Q: The target is a ChrR-like cupin domain-containing protein from Pseudomonas: MSLRESHTPSQVQWQPMLLGGQRLEGVSWNILADTGPWQAYWMKMAPGSRSVPHRHAATELLQVLEGEVMDVDGQVFRAGDSLVYAAGSEHWLRSPRGCLLLVVESEPSSLSD

The starting nanobody is: DVQLVESGGGLVQAGGSLRLSCAASGFTLSKYYTYWGRQAPGKGREWVSDIDADGSKTYYASSVKGRFTISRDNAKNTLYLQMNNLKPEDTALYYCVKPKSPDSIPGFGVWGQGTQVTVSS

A: All structures and outcomes here come from model predictions, not from experiments.

Q: Numbering each chain sequentially, what does p.Asp103Ile + p.Gly107Arg do in the binder's CDR3 loop?

A: Asp103 rests against target Leu111 and shares a backbone hydrogen bond with it, while Gly107 only grazes target Asp34 and Gln39. The pair is predicted to be damaging. No reliable pose emerges, and neither mutation can be blamed alone.

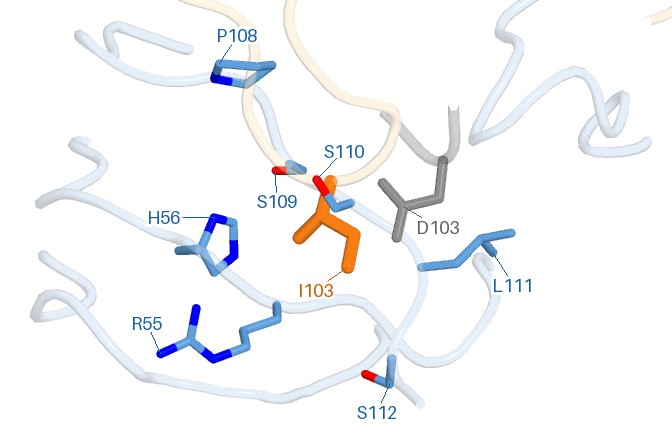
Mutation p.Asp103Ile is overlaid on the parent's pose near target Ser110 and Leu111, with the old side chain gray, the new one orange and target residues blue. These views use one predicted model apiece and draw its polar contacts as dashes; a bond that most other predictions lack is treated as absent in the text.

Q: How does p.Asp103Ser fare by itself?

A: Replacing the same partner of target Leu111 gives a predicted loss, with no dependable placement. Serine could make the same backbone bond, so aspartate's charge or shape may matter.

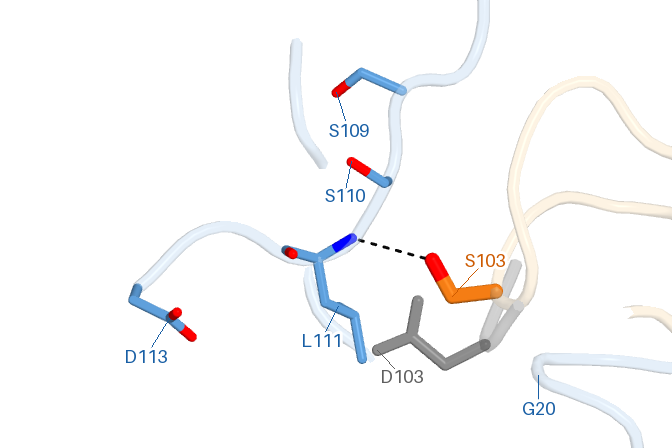
Mutation p.Asp103Ser is shown with target Gly20, Ser110 and Leu111.

Q: What about p.Tyr33Gly, in CDR1?

A: Tyr33 lies against target Gly20 and Gly21. The candidate is predicted to bind worse, and its position is uncertain. Glycines leave their backbone exposed, and the ring probably supplies a broad surface to cover it.

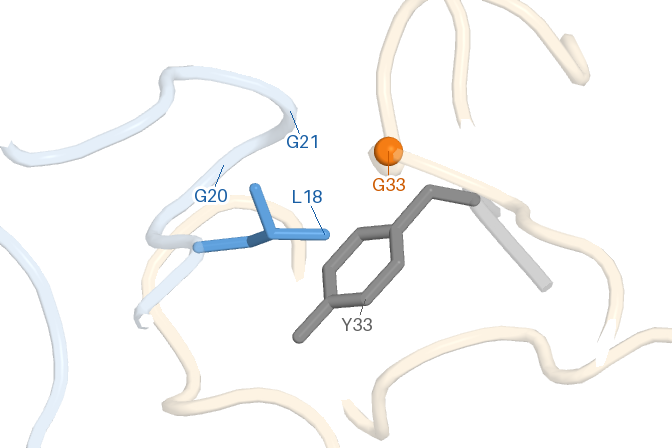
Mutation p.Tyr33Gly appears beside target Leu18, Gly20 and Gly21.

Q: And p.Tyr59Lys, in CDR2?

A: Tyr59 leans on target Arg23. The mutation is predicted to be deleterious. The new contacts are unresolved, but an aromatic ring is a good partner for arginine, whereas lysine's like charge could repel it.

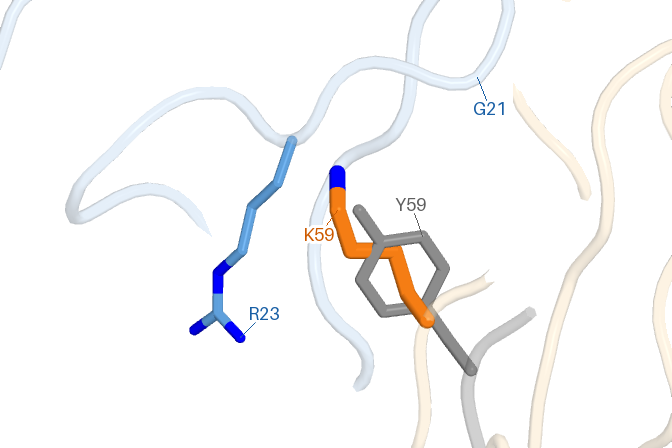
Mutation p.Tyr59Lys is drawn with target Gly21 and Arg23.

Q: What happens with p.Asp103Thr + p.Phe108Tyr?

A: Asp103 meets target Leu111, and Phe108 nestles among target Trp38, Gln39 and the stretch from Glu105 to Pro108. This candidate is inferior by the score and has no trustworthy pose. The added hydroxyl may fit poorly there, although losing Asp103 could be enough.

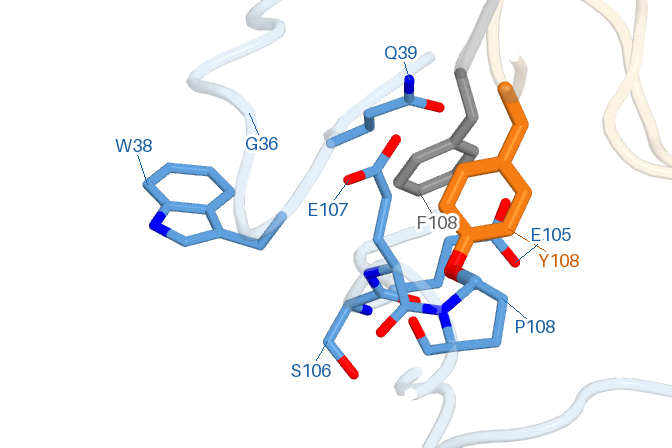
Mutation p.Phe108Tyr sits among target Trp38, Gln39 and Glu105 to Pro108.

Q: What does p.Gly107His do?

A: Gly107 makes only glancing contact with target Asp34 and Gln39. Histidine is predicted to be damaging, so the starting design remains the parent. The complex is poorly defined; perhaps the loop needs glycine's small size or backbone freedom.

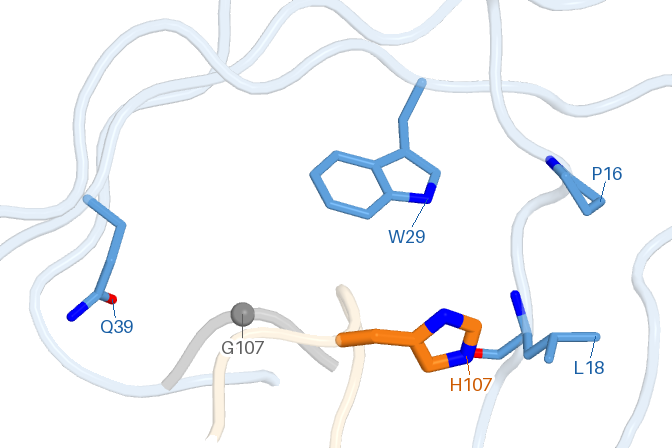
Mutation p.Gly107His is shown near target Leu18, Trp29 and Gln39.

Q: How about p.Ile105Asn, also in CDR3?

A: Ile105 touches target Leu19, Tyr41, Pro108 and Ser109, with a backbone hydrogen bond to Ser109. The mutation is predicted to be beneficial, and this candidate becomes the parent. Asn105 keeps that bond and the Pro108 contact, while binder Trp47 gains contact with target Arg23. With less packing at the mutated site, the contacts do not readily explain the gain.

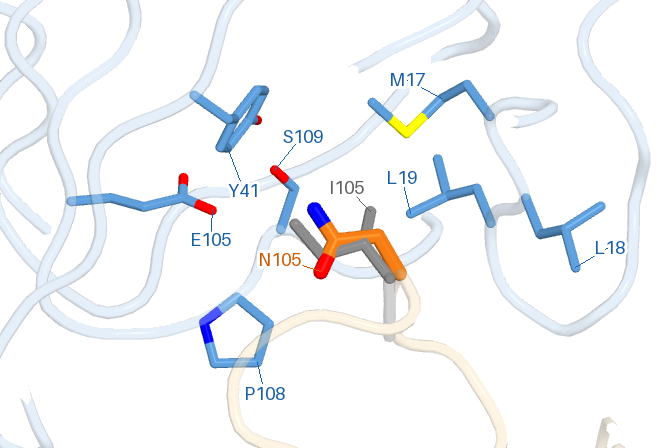
Mutation p.Ile105Asn appears with target Leu19, Tyr41, Pro108 and Ser109.

Q: What does p.Tyr33Val do to this parent?

A: Tyr33 here covers target Leu18, Gly20 and Gly21. The result is a large predicted loss, without a credible pose. Valine is probably too short to span that patch in this arrangement.

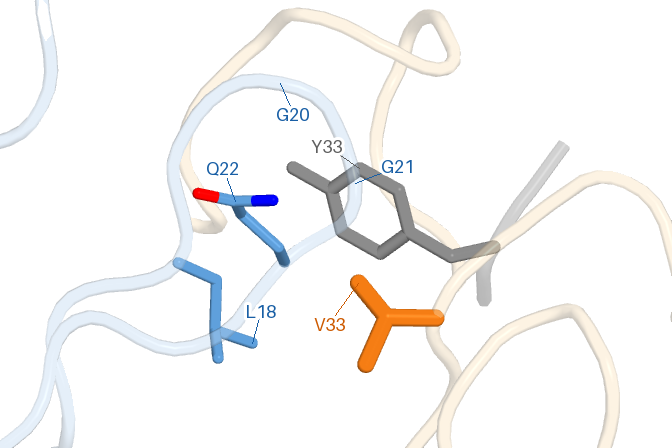
Mutation p.Tyr33Val is drawn beside target Leu18, Gly20 and Gly21.

Q: And p.Phe108Ile?

A: Phe108 still lies among target Trp38, Gln39 and Glu105 to Pro108. The candidate is predicted to bind far worse and cannot be placed reliably. Isoleucine is also hydrophobic, which suggests that the site needs the ring's flat shape and reach.

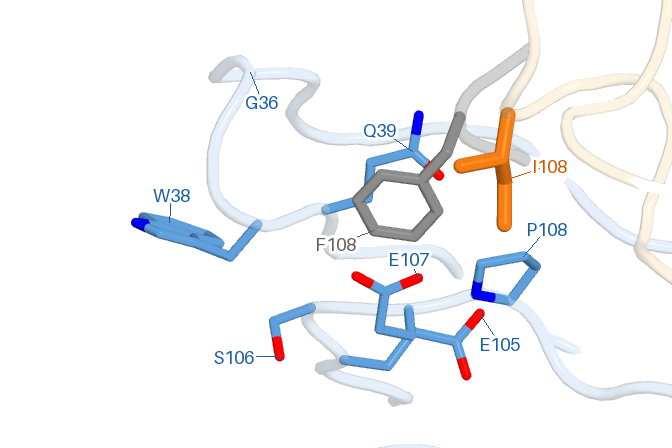
Mutation p.Phe108Ile is overlaid on the parent's pose near target Trp38, Gln39 and Glu107.

Q: What comes of p.Lys57Thr + p.Pro106Asn?

A: Lys57, in CDR2, has no consistent target contact, while Pro106, in CDR3, presses on target Leu18 and Trp29. The pair is predicted to be advantageous and is carried forward. Thr57 also lacks a steady partner, but Asn106 touches target Met17 and Trp29 and hydrogen-bonds to Tyr41.

The pose shifts too. Binder Tyr35 gains target Gln15 and Trp29, and binder Arg45 forms a salt bridge with target Glu5. Binder Tyr33 leaves target Gly20 and Gly21, and binder Trp47 leaves target Arg23. The Asn106 bond plausibly helps, though this candidate does not separate the two mutations.

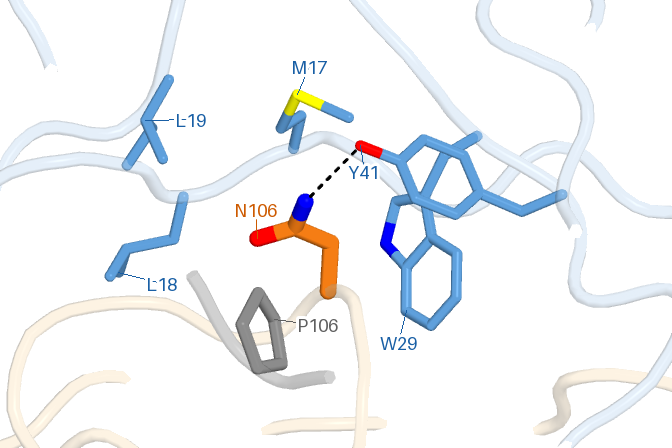
Mutation p.Pro106Asn is shown with target Met17, Trp29 and Tyr41.

Q: How does p.Tyr33Val fare in this background?

A: Tyr33 now touches only target Leu18. Valine is superior by the score and joins the parent. It keeps the Leu18 contact, and binder Asp50 gains packing against target Gln15 and Arg23. The ring presumably becomes dispensable once it no longer covers the glycines, so a mutation rejected in one pose can help in another.

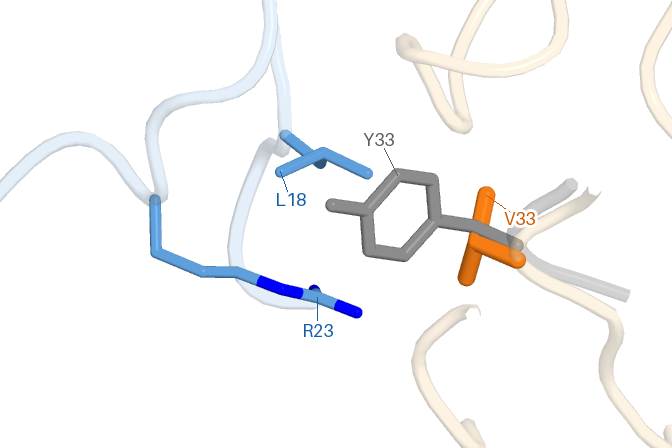
Mutation p.Tyr33Val appears near target Leu18 and Arg23.

Q: What about p.Tyr35Val + p.Asn106Asp?

A: Tyr35, in CDR1, contacts target Gln15 and Trp29. Asn106 sits against target Met17, Trp29 and Tyr41, hydrogen-bonding to the tyrosine. The pair is predicted to be deleterious. Both new residues merely brush the target, and binder Gly109 loses its backbone bond to target Asp34. Lost ring packing, a charge in a largely nonpolar niche, or both could be responsible.

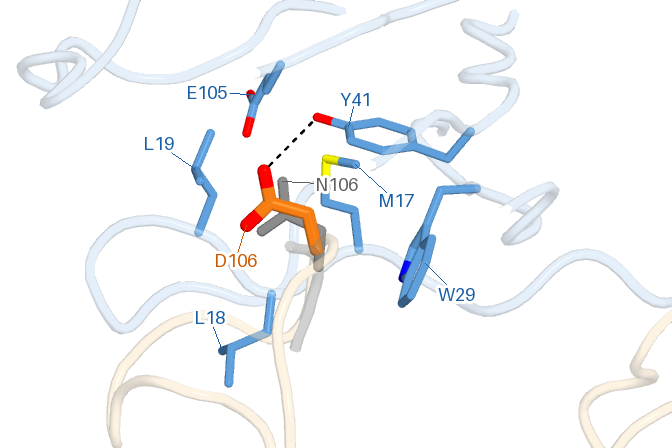
Mutation p.Asn106Asp is drawn among target Met17, Trp29, Tyr41 and Glu105.

Q: What is the effect of p.Gly109Pro, in CDR3?

A: The backbone of Gly109 hydrogen-bonds to target Asp34. Proline is predicted to be severely damaging, leaving no convincing pose. It lacks an amide hydrogen and restricts the backbone, so it may both remove the bond and distort the loop.

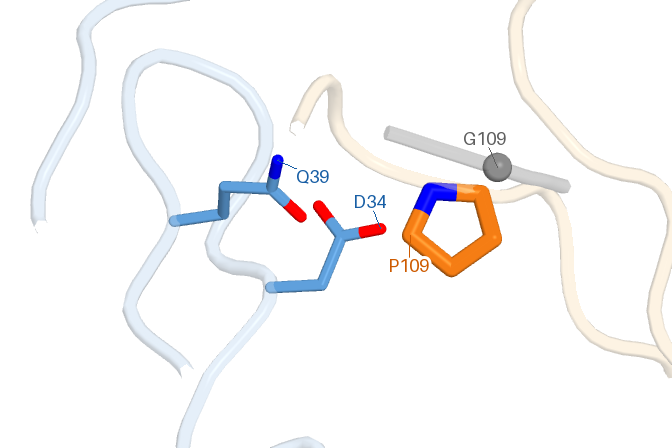
Mutation p.Gly109Pro is overlaid on the parent's pose beside target Asp34 and Gln39.

Q: And p.Ser101Gly + p.Asn105Phe?

A: Ser101, in CDR3, has no lasting target contact. Asn105 now fits against target Met17, Leu18 and Trp29, with hydrogen bonds to Trp29 and the backbone of Pro16 and Leu18. The candidate is far inferior by the score, and its contacts are undetermined. Phenylalanine cannot replace the side-chain bonds, though glycine might also loosen the loop.

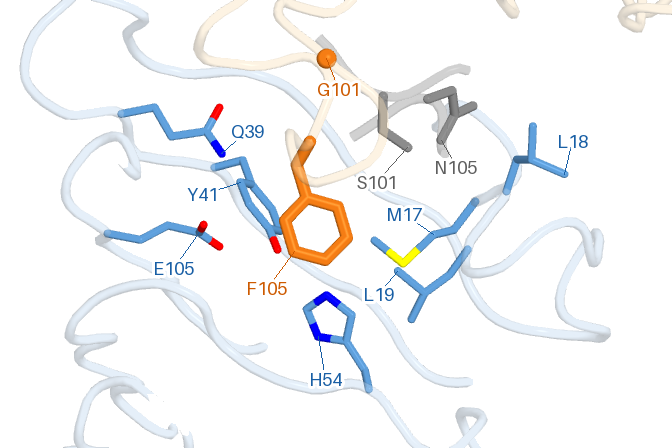
Mutations p.Ser101Gly + p.Asn105Phe are overlaid on the parent's pose near target Met17, Leu18 and Tyr41.

Q: What does p.Asn105Leu do alone?

A: It replaces the same link to target Pro16, Leu18 and Trp29. The predicted loss is large, with no reliable placement. Leucine is close to asparagine in size, which points to the amide's hydrogen bonds as the likely requirement.

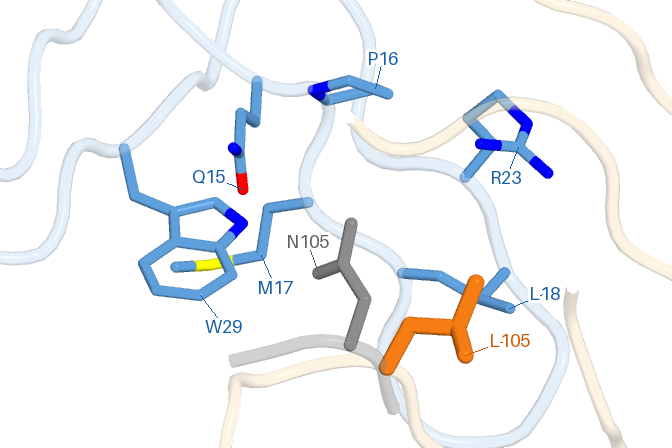
Mutation p.Asn105Leu is shown with target Pro16, Met17, Leu18 and Trp29.

Q: How about the reversion p.Asn106Pro?

A: Asn106 touches target Met17 and Trp29 and bonds to Tyr41. Restoring proline is predicted to be strongly deleterious, and the pose becomes uncertain. This isolates Asn106 as important in the current parent, probably through its hydrogen bond or the loop shape it allows.

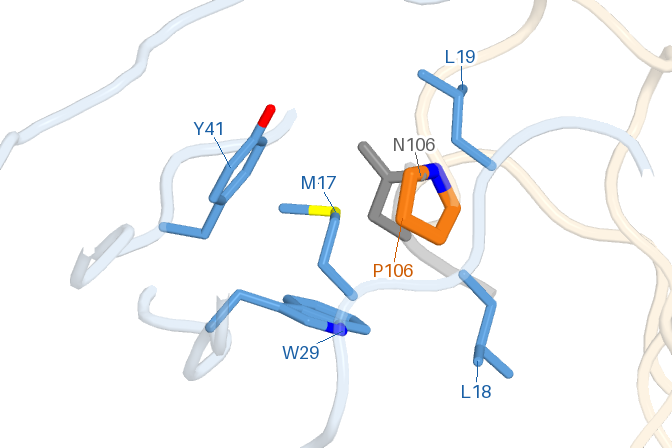
Mutation p.Asn106Pro appears beside target Met17, Trp29 and Tyr41.

Q: What happens with p.Val33Asp + p.Asp103His?

A: Val33 contacts target Leu18, while Asp103 now rests on target Gly20 and shares backbone hydrogen bonds with Gly20 and Gly21. The candidate is predicted to bind worse. Asp33 still meets Leu18, as binder Tyr59 now does, and His103 keeps the backbone bonds but not the packing. Binder Asp50 and Asp52 lose their salt bridges to target Arg23, and Asp50 its packing there. An extra carboxylate might disturb that cluster, but histidine's share is unknown.

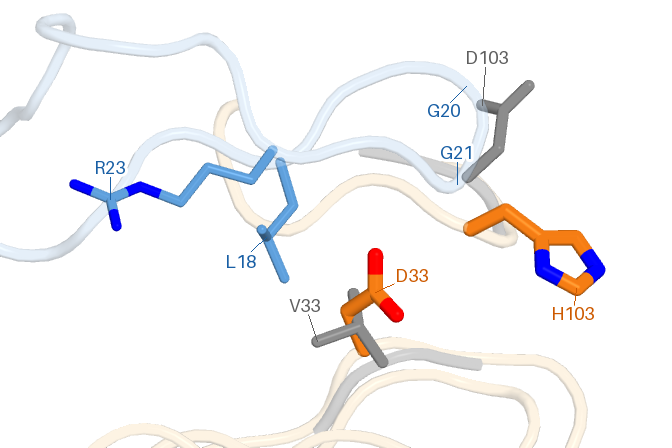
Mutations p.Val33Asp + p.Asp103His are drawn with target Leu18, Gly20, Gly21 and Arg23.

Q: And p.Asn105Tyr?

A: Asn105 bridges target Trp29 and the stretch from Pro16 to Leu18. Tyrosine is predicted to be highly damaging and yields no dependable pose. Its hydroxyl, at the end of a bulky ring, probably cannot mimic a compact amide.

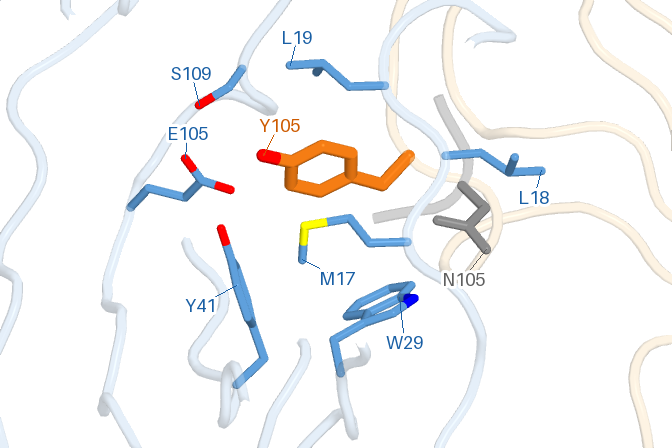
Mutation p.Asn105Tyr is shown near target Met17, Leu18, Trp29 and Tyr41.

Q: What comes of p.Ser104Asp + p.Asn105Phe?

A: Ser104 touches target Leu19 and hydrogen-bonds to the Gly20 backbone, while Asn105 bonds to target Pro16, Leu18 and Trp29. The pair brings a large predicted loss, and the complex is unresolved. Losing Asn105 could suffice, so the aspartate's effect remains unclear.

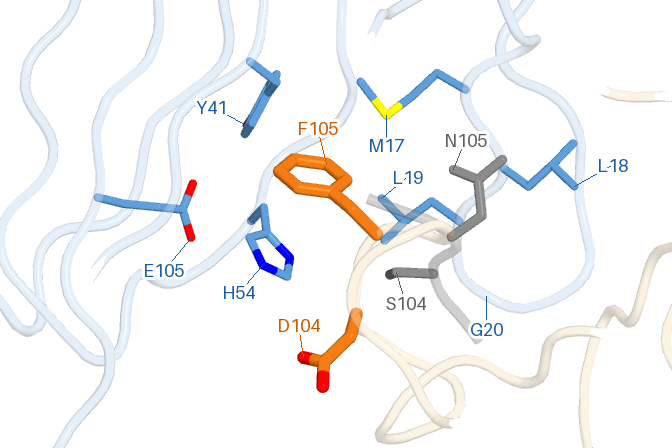
Mutations p.Ser104Asp + p.Asn105Phe appear with target Met17, Leu18, Leu19 and Gly20.

Q: Which design is best overall?

A: The one carrying p.Tyr33Val + p.Lys57Thr + p.Ile105Asn + p.Pro106Asn is far superior to the start by the score, and its interface is confidently predicted.

Its sequence is: DVQLVESGGGLVQAGGSLRLSCAASGFTLSKYVTYWGRQAPGKGREWVSDIDADGSTTYYASSVKGRFTISRDNAKNTLYLQMNNLKPEDTALYYCVKPKSPDSNNGFGVWGQGTQVTVSS

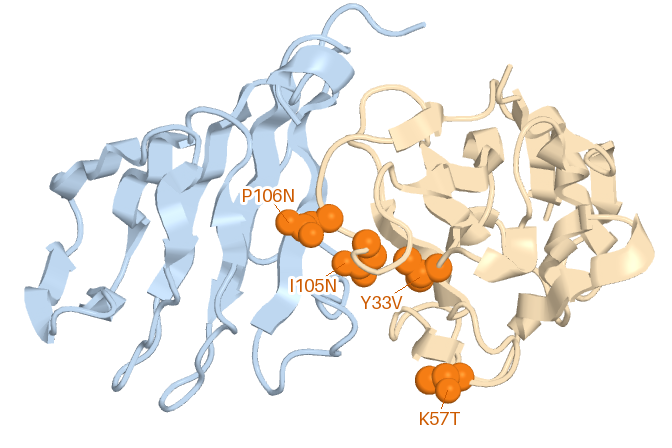
The whole final complex shows the target in pale blue and the binder in pale orange, with side chains that differ from the start as orange spheres.

Q: What does this target want from a binder?

A: The predictions favor compact, neutral amides at binder positions 105 and 106, hydrogen-bonding to the target's Pro16 and Leu18 backbone and to Trp29 and Tyr41. They also favor phenylalanine at 108 beside target Trp38, glycine at 109 with its backbone free to bond to target Asp34, and keeping binder Asp103 and Gly107.

Outside CDR3, binder Asp50, Asp52 and Tyr59 offer target Arg23 negative charge and an aromatic surface, while binder Tyr35 and Trp47 cover the region around target Gln15. Salt bridges from binder Arg45 and Lys100 to target Glu5 and Glu107 add modelled support, though no mutation tests them. Position 33 depends on the pose: tyrosine is favored while it covers the target's glycines, and valine once only Leu18 remains.

The predictions argue against leucine or aromatic residues at 105, proline at 106 or 109 in the final pose, isoleucine in place of the ring at 108, and lysine at 59 facing the target's arginine.